Q: The target is the phospholipid transport system transporter-binding protein from Gammaproteobacteria.

Target sequence: MSSLELVGGVMRLAGELDHATVGSLRQQAARLLRAESARDVIVDCSGVTRSNSAGLALLLAILRDGAVLDKTISISHLPAEMQQMARVCELAAILQPAS

Starting minibinder sequence: SEERERALAYIIYKQLSPFLDVLLSQPPPNFDEFLEFLMKNLKKEIKKLKKRDLSEEEFEKEFEEALERIAERFEKENQ

The predicted pose of the binder on its target:
């Protein structure tokens, strides 16, 4: 079970991120970003209950979608599993900017 | 070295993100298995490349080749 919404520049990602959900979520995220007027968007992951490398792939794709639209995407409440994966693949600076 | 860490992260992201974009647009039935194989092998390759005193341009070239080798190896082992 997963969901995605974008309100007031905050994209709220929730539920399980796996092979069954990430393709649809990526398409939905792209549509929401195109309609969003804010240039700075926060992807809030506090509602993510389960994730794996598919979740990491999704977040990287959302970052790319934002860059194509000349938007700045930041990520908040990145789940611990994804933090560890980002670290071992040397992607922490991309996914956990701004300290 | 923090500036270098960011530069390497950007190179990895730049090369990896279009590859993942294609994968996410048409996820295969063994999508999770492929992603786990990819991440495991990328960890190993990145560790190897970091031990070499490579320029950013050399790192980018070597990383691109490593990514291609990982994808080819997965296809060979699962086909």
């Amino acid at each position: 079970m997963s969901s995605l919404e974008l309100v007031g520049g905050v994209m709220r990602l929730a539920g399980e991120l796996d092979h069954a959900t990430v393709g649809s979520l990526r398409q939905q995220a792209a549509r929401l970003l195109r309609a969003e007027s804010a240039r700075d968007v926060i992807v809030d992951c506090s509602g993510v209950t389960r994730s794996n490398s598919a979740g990491l792939a999704l977040l990287l794709a959302i970052l790319r979608d934002g860059a194509v639209l000349d938007k700045t995407i930041s990520i908040s409440h990145l789940p611990a599993e994804m933090q560890q994966m980002a670290r071992v693949c040397e992607l922490a600076a991309i996914l956990q900017p701004a300290s | 070295s923090e500036e270098r860490e960011r530069a390497l992260a950007y190179i990895i992201y730049k090369q990896l993100s279009p590859f993942l974009d294609v994968l996410l647009s048409q996820p295969p039935p063994n999508f999770d298995e492929f992603l786990e194989f990819l991440m495991k092998n990328l960890k190993k390759e990145i560790k190897k490349l970091k031990k070499r005193d490579l320029s950013e341009e050399e790192f980018e070239k070597e990383f691109e080749e490593a990514l291609e080798r990982i994808a080819e190896r997965f296809e060979k082992e699962n086909q």

A: All structures and binding effects described here are computed predictions, not laboratory measurements.

Q: The first candidate makes the binder mutations E5D and L20E, both in helix 1. Glu5 lies near the target's like-charged Glu90, and Leu20 rests against its Ala57 and Leu60. What happens?

A: The pair is predicted to be harmful, so the starting sequence remains the working design. No reliable binding arrangement emerges, leaving no new contacts to inspect. A charge facing a nonpolar patch is a plausible cause, though neither mutation is isolated.

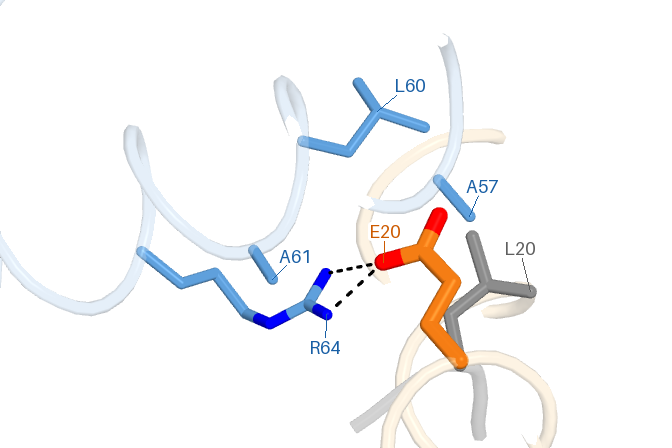
L20E beside target Ala57 and Leu60, with the old side chain gray, the new one orange and target residues blue. Throughout, dashed lines are the polar contacts of just the one model drawn; a bond that most other predictions lack is treated as absent in the text.

Q: What about E5M alone, which removes the negative charge near target Glu90?

A: It is predicted to be harmless but no help, and is not kept. Met5 only grazes target Glu90, and binder Leu20 loses target Leu60. The charge repulsion apparently costs little.

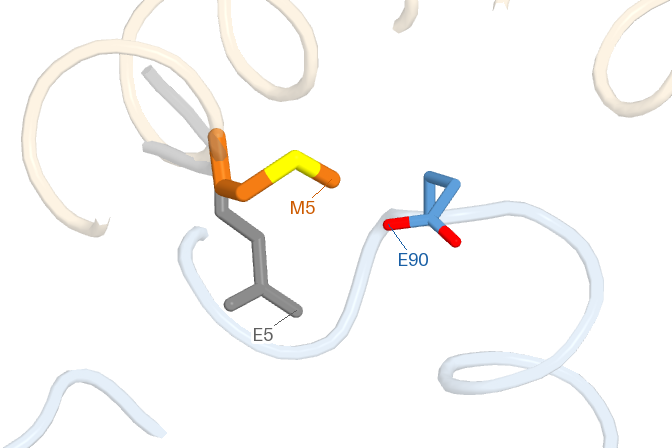
E5M next to target Glu90.

Q: Next come Y13F and M39F. Tyr13, in helix 1, contacts target Leu60, Leu63 and Ile94 and hydrogen-bonds to the Arg64 backbone. Met39, in helix 2, meets target Leu56 and Cys89. How do they fare?

A: The modelled interaction gets much stronger, and both enter the working design. Phe13 keeps the nonpolar contacts and trades the hydrogen bond for packing against target Arg64. Phe39 lies against target Ser53 and Leu56. Plain aromatic rings probably suit these largely hydrophobic surfaces, but this candidate cannot divide the credit.

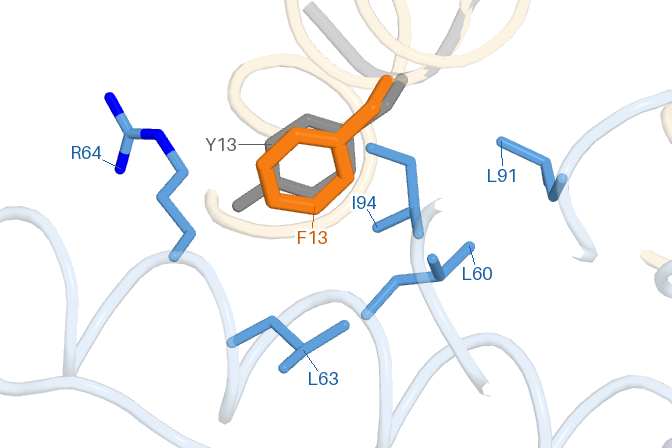
Y13F among target Leu60, Leu63, Arg64 and Ile94.

Q: Binder Asp32, in helix 2, touches and hydrogen-bonds to target His19. What does D32S do?

A: It brings a predicted gain and is carried forward. Ser32 still touches His19, without that bond. Elsewhere, binder Leu24 and Ser25 engage target Arg26, and binder Asp21 settles against target Arg64. The smaller, neutral side chain may let helix 1 sit more favorably.

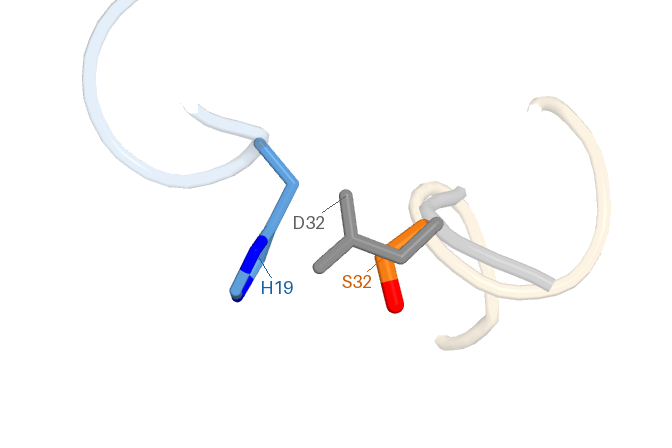
D32S beside target His19.

Q: How about E5K, F13R and F31Y together? Glu5 grazes target Ala93, Phe13 sits among target Leu60, Leu63, Arg64 and Ile94, and Phe31, in helix 2, meets target His19 and Val22.

A: The predicted effect is strongly negative, so none is kept. Arg13 holds target Leu63 and Ile94 but loses Leu60 and Arg64. Tyr31 keeps the same partners, and Lys5 remains peripheral. The likeliest cause is a charge at a hydrophobic site, although the other mutations may contribute.

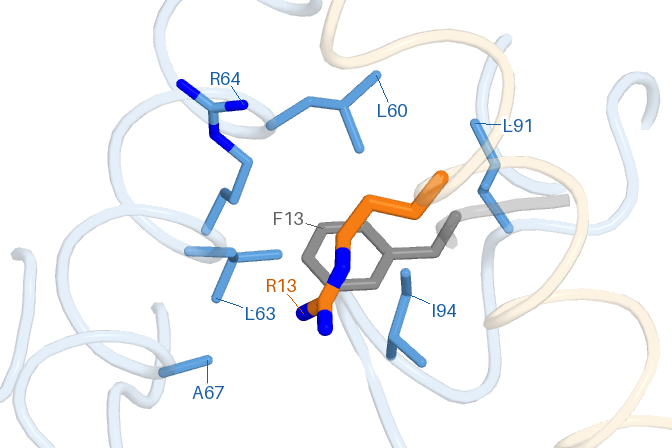
F13R with target Leu60, Leu63, Arg64 and Ile94.

Q: And A9M with L35S? Ala9, in helix 1, touches target Ile94, while Leu35, in helix 2, touches target Ala54.

A: That is a large predicted loss, and the working design stands. Met9 reaches target Leu91, Ala93 and Ile94, and Ser35 hydrogen-bonds to target Ser53. These added contacts do not explain the result. Crowding at position 9 or a poorly accommodated hydroxyl at 35 could be responsible.

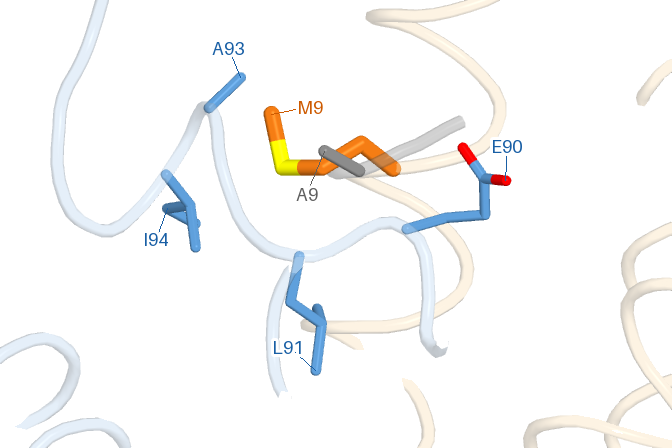
A9M near target Leu91, Ala93 and Ile94.

Q: Another candidate combines S17Y, F31Q and K50N. Ser17, in helix 1, touches target Arg64, Phe31 meets target His19 and Val22, and Lys50, in helix 2, forms a salt bridge with target Glu90. What is predicted?

A: The modelled interaction gets weaker, and the candidate is dropped. Tyr17 hydrogen-bonds to target Arg26 and lies against Ala61 and Arg64, but Gln31 hardly reaches target His19. Asn50 keeps only a hydrogen bond to target Glu90, and binder Asp21 loses its salt bridge to target Arg64. Lost ring packing and charge pairing may outweigh the additions.

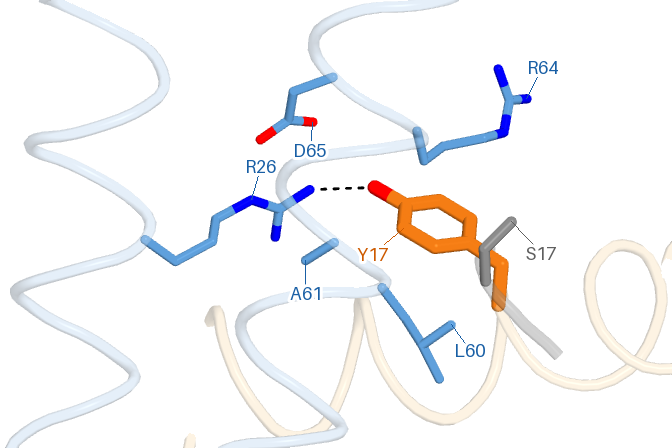
S17Y with target Arg26, Ala61 and Arg64.

Q: What if F39V alone replaces the ring resting on target Ser53 and Leu56?

A: It is predicted to be very harmful, so Phe39 stays. Val39 only brushes target Ser53 and Cys89. Valine is hydrophobic too, but it seems too short to cover this surface.

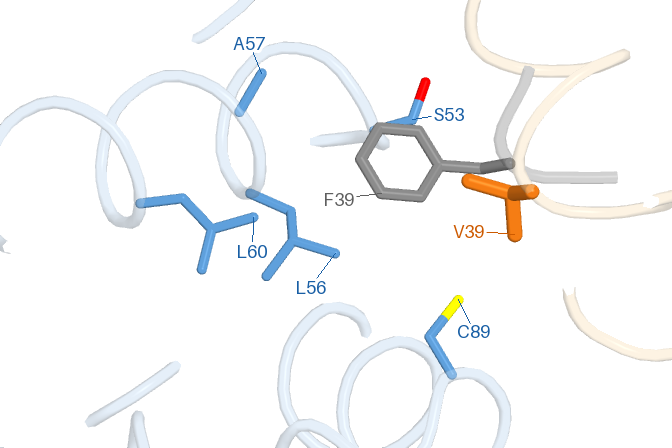
F39V facing target Ser53, Leu56 and Cys89.

Q: Now take S17D, L24F and K43R. Ser17 touches target Arg64, Leu24 in helix 1 contacts target Val22 and Arg26, and Lys43 in helix 2 leans on target Val88. What follows?

A: A large predicted loss follows, and all are discarded. Asp17 gains a salt bridge to target Arg64, Arg43 keeps target Val88, and Phe24 spreads onto target Gly23, Ala57 and Ala61. However, binder Phe31 loses target Val22, and binder Ser25 loses its bond to target Arg26. The bulky Phe24 may displace its neighbors, though it is not tested alone.

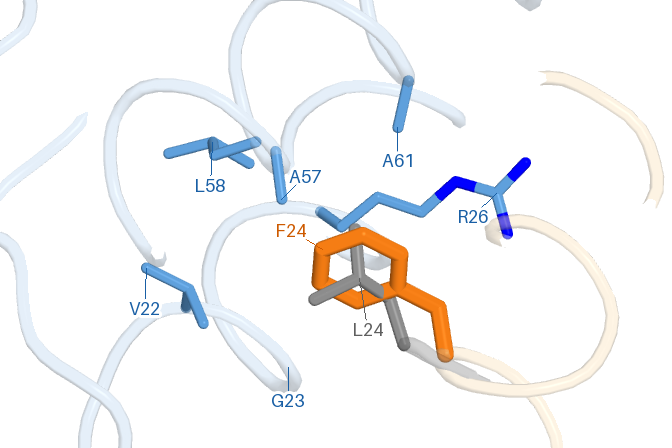
L24F among target Val22, Gly23, Arg26, Ala57 and Ala61.

Q: What about Y10Q paired with F39V? Tyr10, in helix 1, just grazes target Ile94, and Phe39 covers target Ser53 and Leu56.

A: The predicted effect is negative, leaving the working design unchanged. Gln10 sits more closely against Ile94, while Val39 again hardly reaches the target. The loss is milder than with F39V alone, which suggests that Gln10 partly compensates.

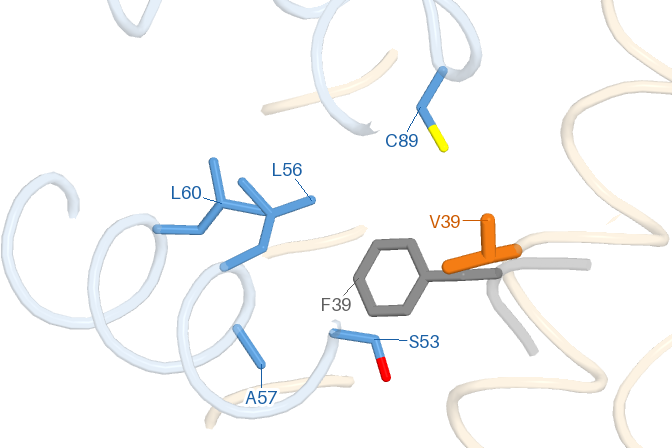
F39V with target Ser53, Leu56, Leu60 and Cys89.

Q: Suppose Y10Q comes with P18A and L35A. Tyr10 grazes target Ile94, Pro18 in helix 1 touches target Arg64, and Leu35 touches target Ala54.

A: This combination is predicted to be helpful and becomes the working design. Gln10 rests on target Ile94, Ala18 barely reaches target Arg64, and Ala35 meets target Ser53. Binder Leu16, Pro27 and Phe31 gain target Leu60, Gly23 and Ala54, respectively, while packing against target His19 is lost. Removing proline may regularize the helix, and a small residue at 35 may allow a closer approach, but their shares are unknown.

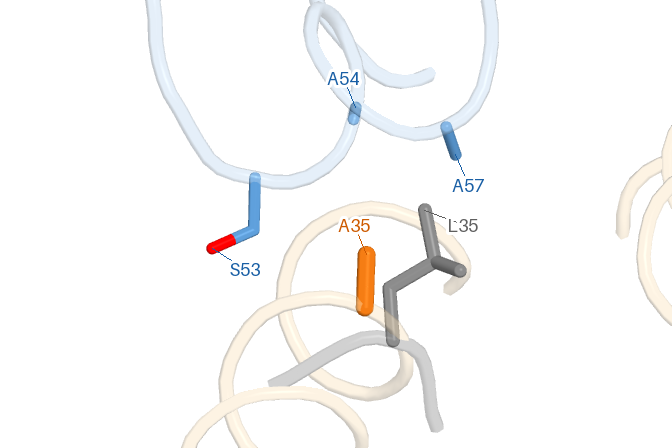
L35A beside target Ser53, Ala54 and Ala57.

Q: How do I12V and D21V fare in helix 1? Ile12 contacts target Glu90 and Leu91. Asp21 forms a salt bridge and a backbone hydrogen bond with target Arg26, touches Arg64 and lies near the like-charged Asp65.

A: The predicted effect is neutral, and neither is adopted. Val12 keeps only target Leu91, and Val21 lies against target Arg26, Ala61 and Arg64. New hydrogen bonds from binder Lys14 and Ser17 to target Arg64 may help offset the missing salt bridge.

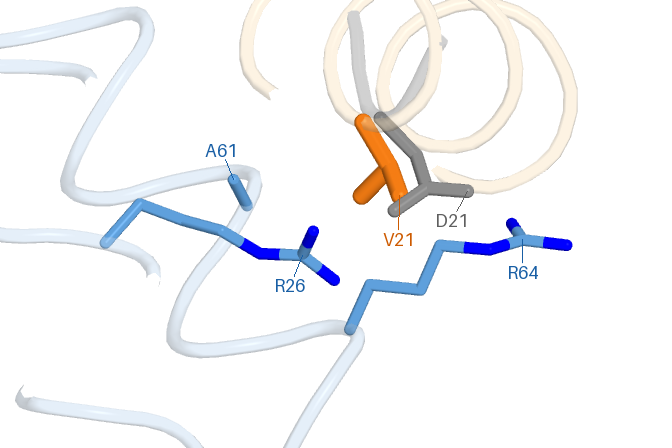
D21V with target Arg26, Ala61 and Arg64.

Q: Binder Phe39 now contacts target Ser53, Leu56, Ala57, Leu60 and Met85. What does F39V do in this setting?

A: The modelled interaction gets weaker, so the ring is retained. Val39 reaches only target Met85 and Cys89, and binder Leu20 loses target Leu60. Again, the short side chain probably leaves the site underfilled.

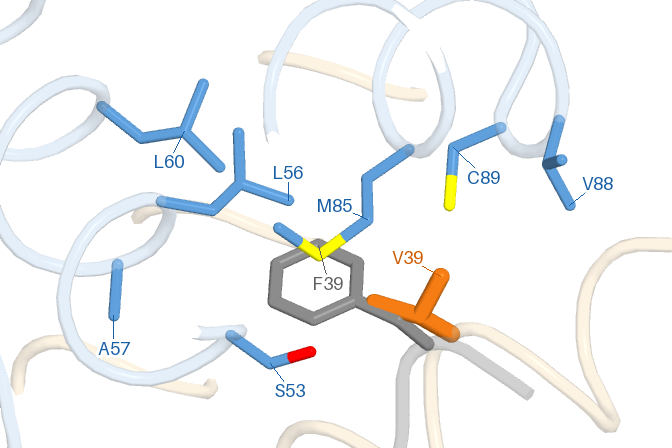
F39V among target Leu56, Leu60, Met85 and Cys89.

Q: What of F13W, L20V and F31L? On the target, Leu60, Leu63, Arg64 and Ile94 meet binder Phe13; Ala57 and Leu60 meet binder Leu20; and Val22, Ala54 and Ala57 meet binder Phe31.

A: Together they are predicted to be very harmful and are set aside. Trp13 adds target Ala67, but both it and Val20 lose target Leu60. Leu31 keeps target Ala54 while exchanging Val22 and Ala57 for His19. All the replacements are hydrophobic, so size and shape appear to matter too.

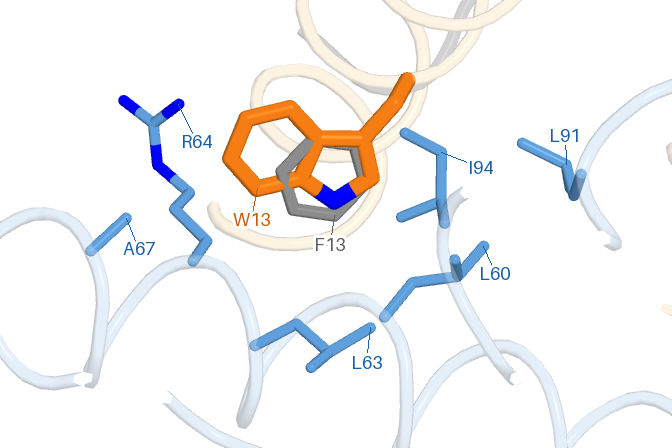
F13W near target Leu60, Leu63, Ala67 and Ile94.

Q: And A9R with L20F, where Ala9 touches target Ile94 and Leu20 touches target Ala57 and Leu60?

A: There is no clear predicted gain or loss, and the working design stays. Arg9 extends along target Glu90, Ala93 and Ile94, and Phe20 keeps leucine's partners. Both sites seem to have spare room, though opposing effects could be cancelling.

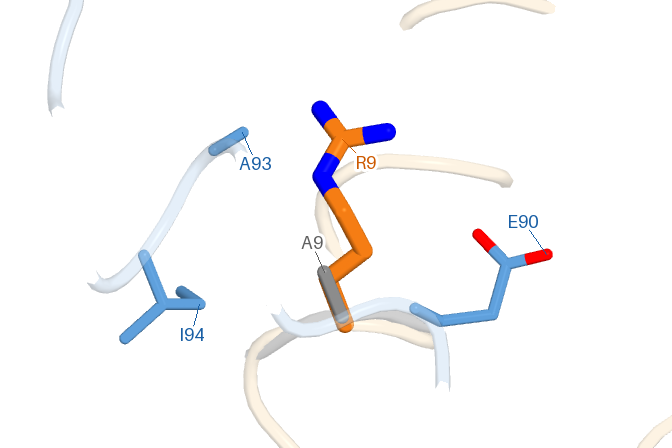
A9R alongside target Glu90, Ala93 and Ile94.

Q: What does A9S alone do at that contact with target Ile94?

A: It is predicted to be harmless, without enough benefit to be kept. Ser9 still touches target Ile94 and hydrogen-bonds to the Glu90 backbone. Binder Gln10 and Ile46 lose their respective contacts with those residues, perhaps balancing the new bond.

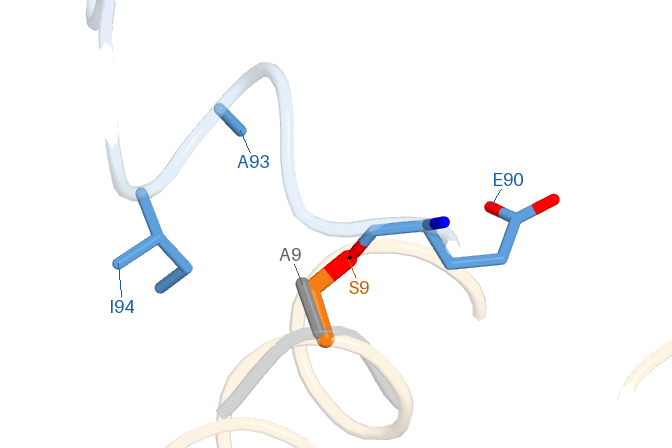
A9S beside target Glu90 and Ile94.

Q: F39M restores the starting methionine where Phe39 spans target Ser53, Leu56, Ala57, Leu60 and Met85. How does it compare?

A: It gives a predicted loss, and Phe39 remains. Met39 contacts only target Leu56 and Cys89, and binder Leu20 and Asp21 also lose contacts. A broad, rigid ring probably fills this site better than a flexible chain.

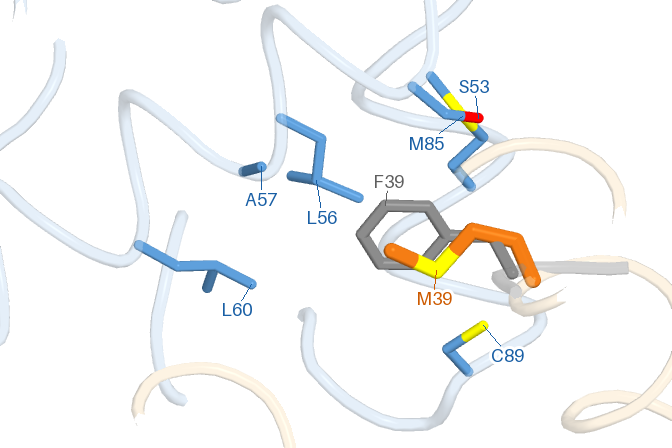
F39M with target Leu56, Leu60, Met85 and Cys89.

Q: Which design comes out best overall?

A: It is the working design carrying Y10Q, Y13F, P18A, D32S, L35A and M39F. Its interface is confidently predicted, and its modelled interaction is much stronger than the starting design's.

Final sequence: SEERERALAQIIFKQLSAFLDVLLSQPPPNFSEFAEFLFKNLKKEIKKLKKRDLSEEEFEKEFEEALERIAERFEKENQ

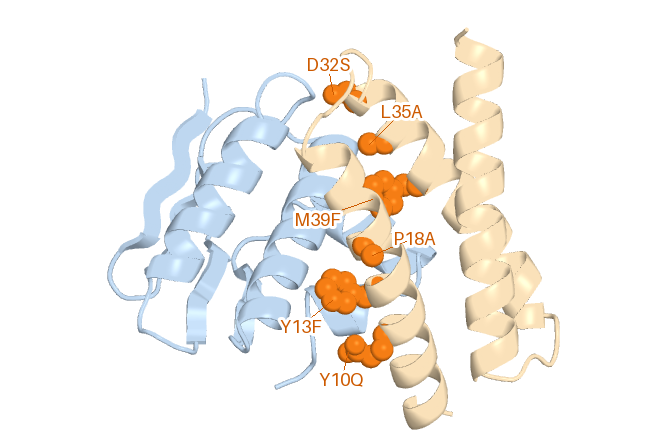
The final complex, with the target pale blue, the binder pale orange and side chains that differ from the start as orange spheres.

Q: So what does this target want from a binder?

A: The predictions favor well-fitted hydrophobic side chains along the target helix running through Ser53 to Arg64. The clearest case is binder Phe39, where valine or methionine alone brings a predicted loss. Evidence from combined mutations supports Phe13 against target Leu60, Leu63 and Ile94, leucine or phenylalanine at binder position 20, and binder Leu24 and Phe31 near target Val22.

Around that core, the predictions favor serine at binder position 32 and, as a group, Gln10, Ala18 and Ala35. Binder Asp21 and Lys50 pair with target Arg26 and Glu90, though Asp21 appears replaceable. Binder positions 5 and 9 tolerate some variation.

They argue against shrinking Phe39 and, less certainly, against charges at binder positions 13 or 20, losing the ring at 31, or adding bulk at 13 or 24. Extra contacts alone do not ensure a predicted gain, especially when existing packing is given up to make them.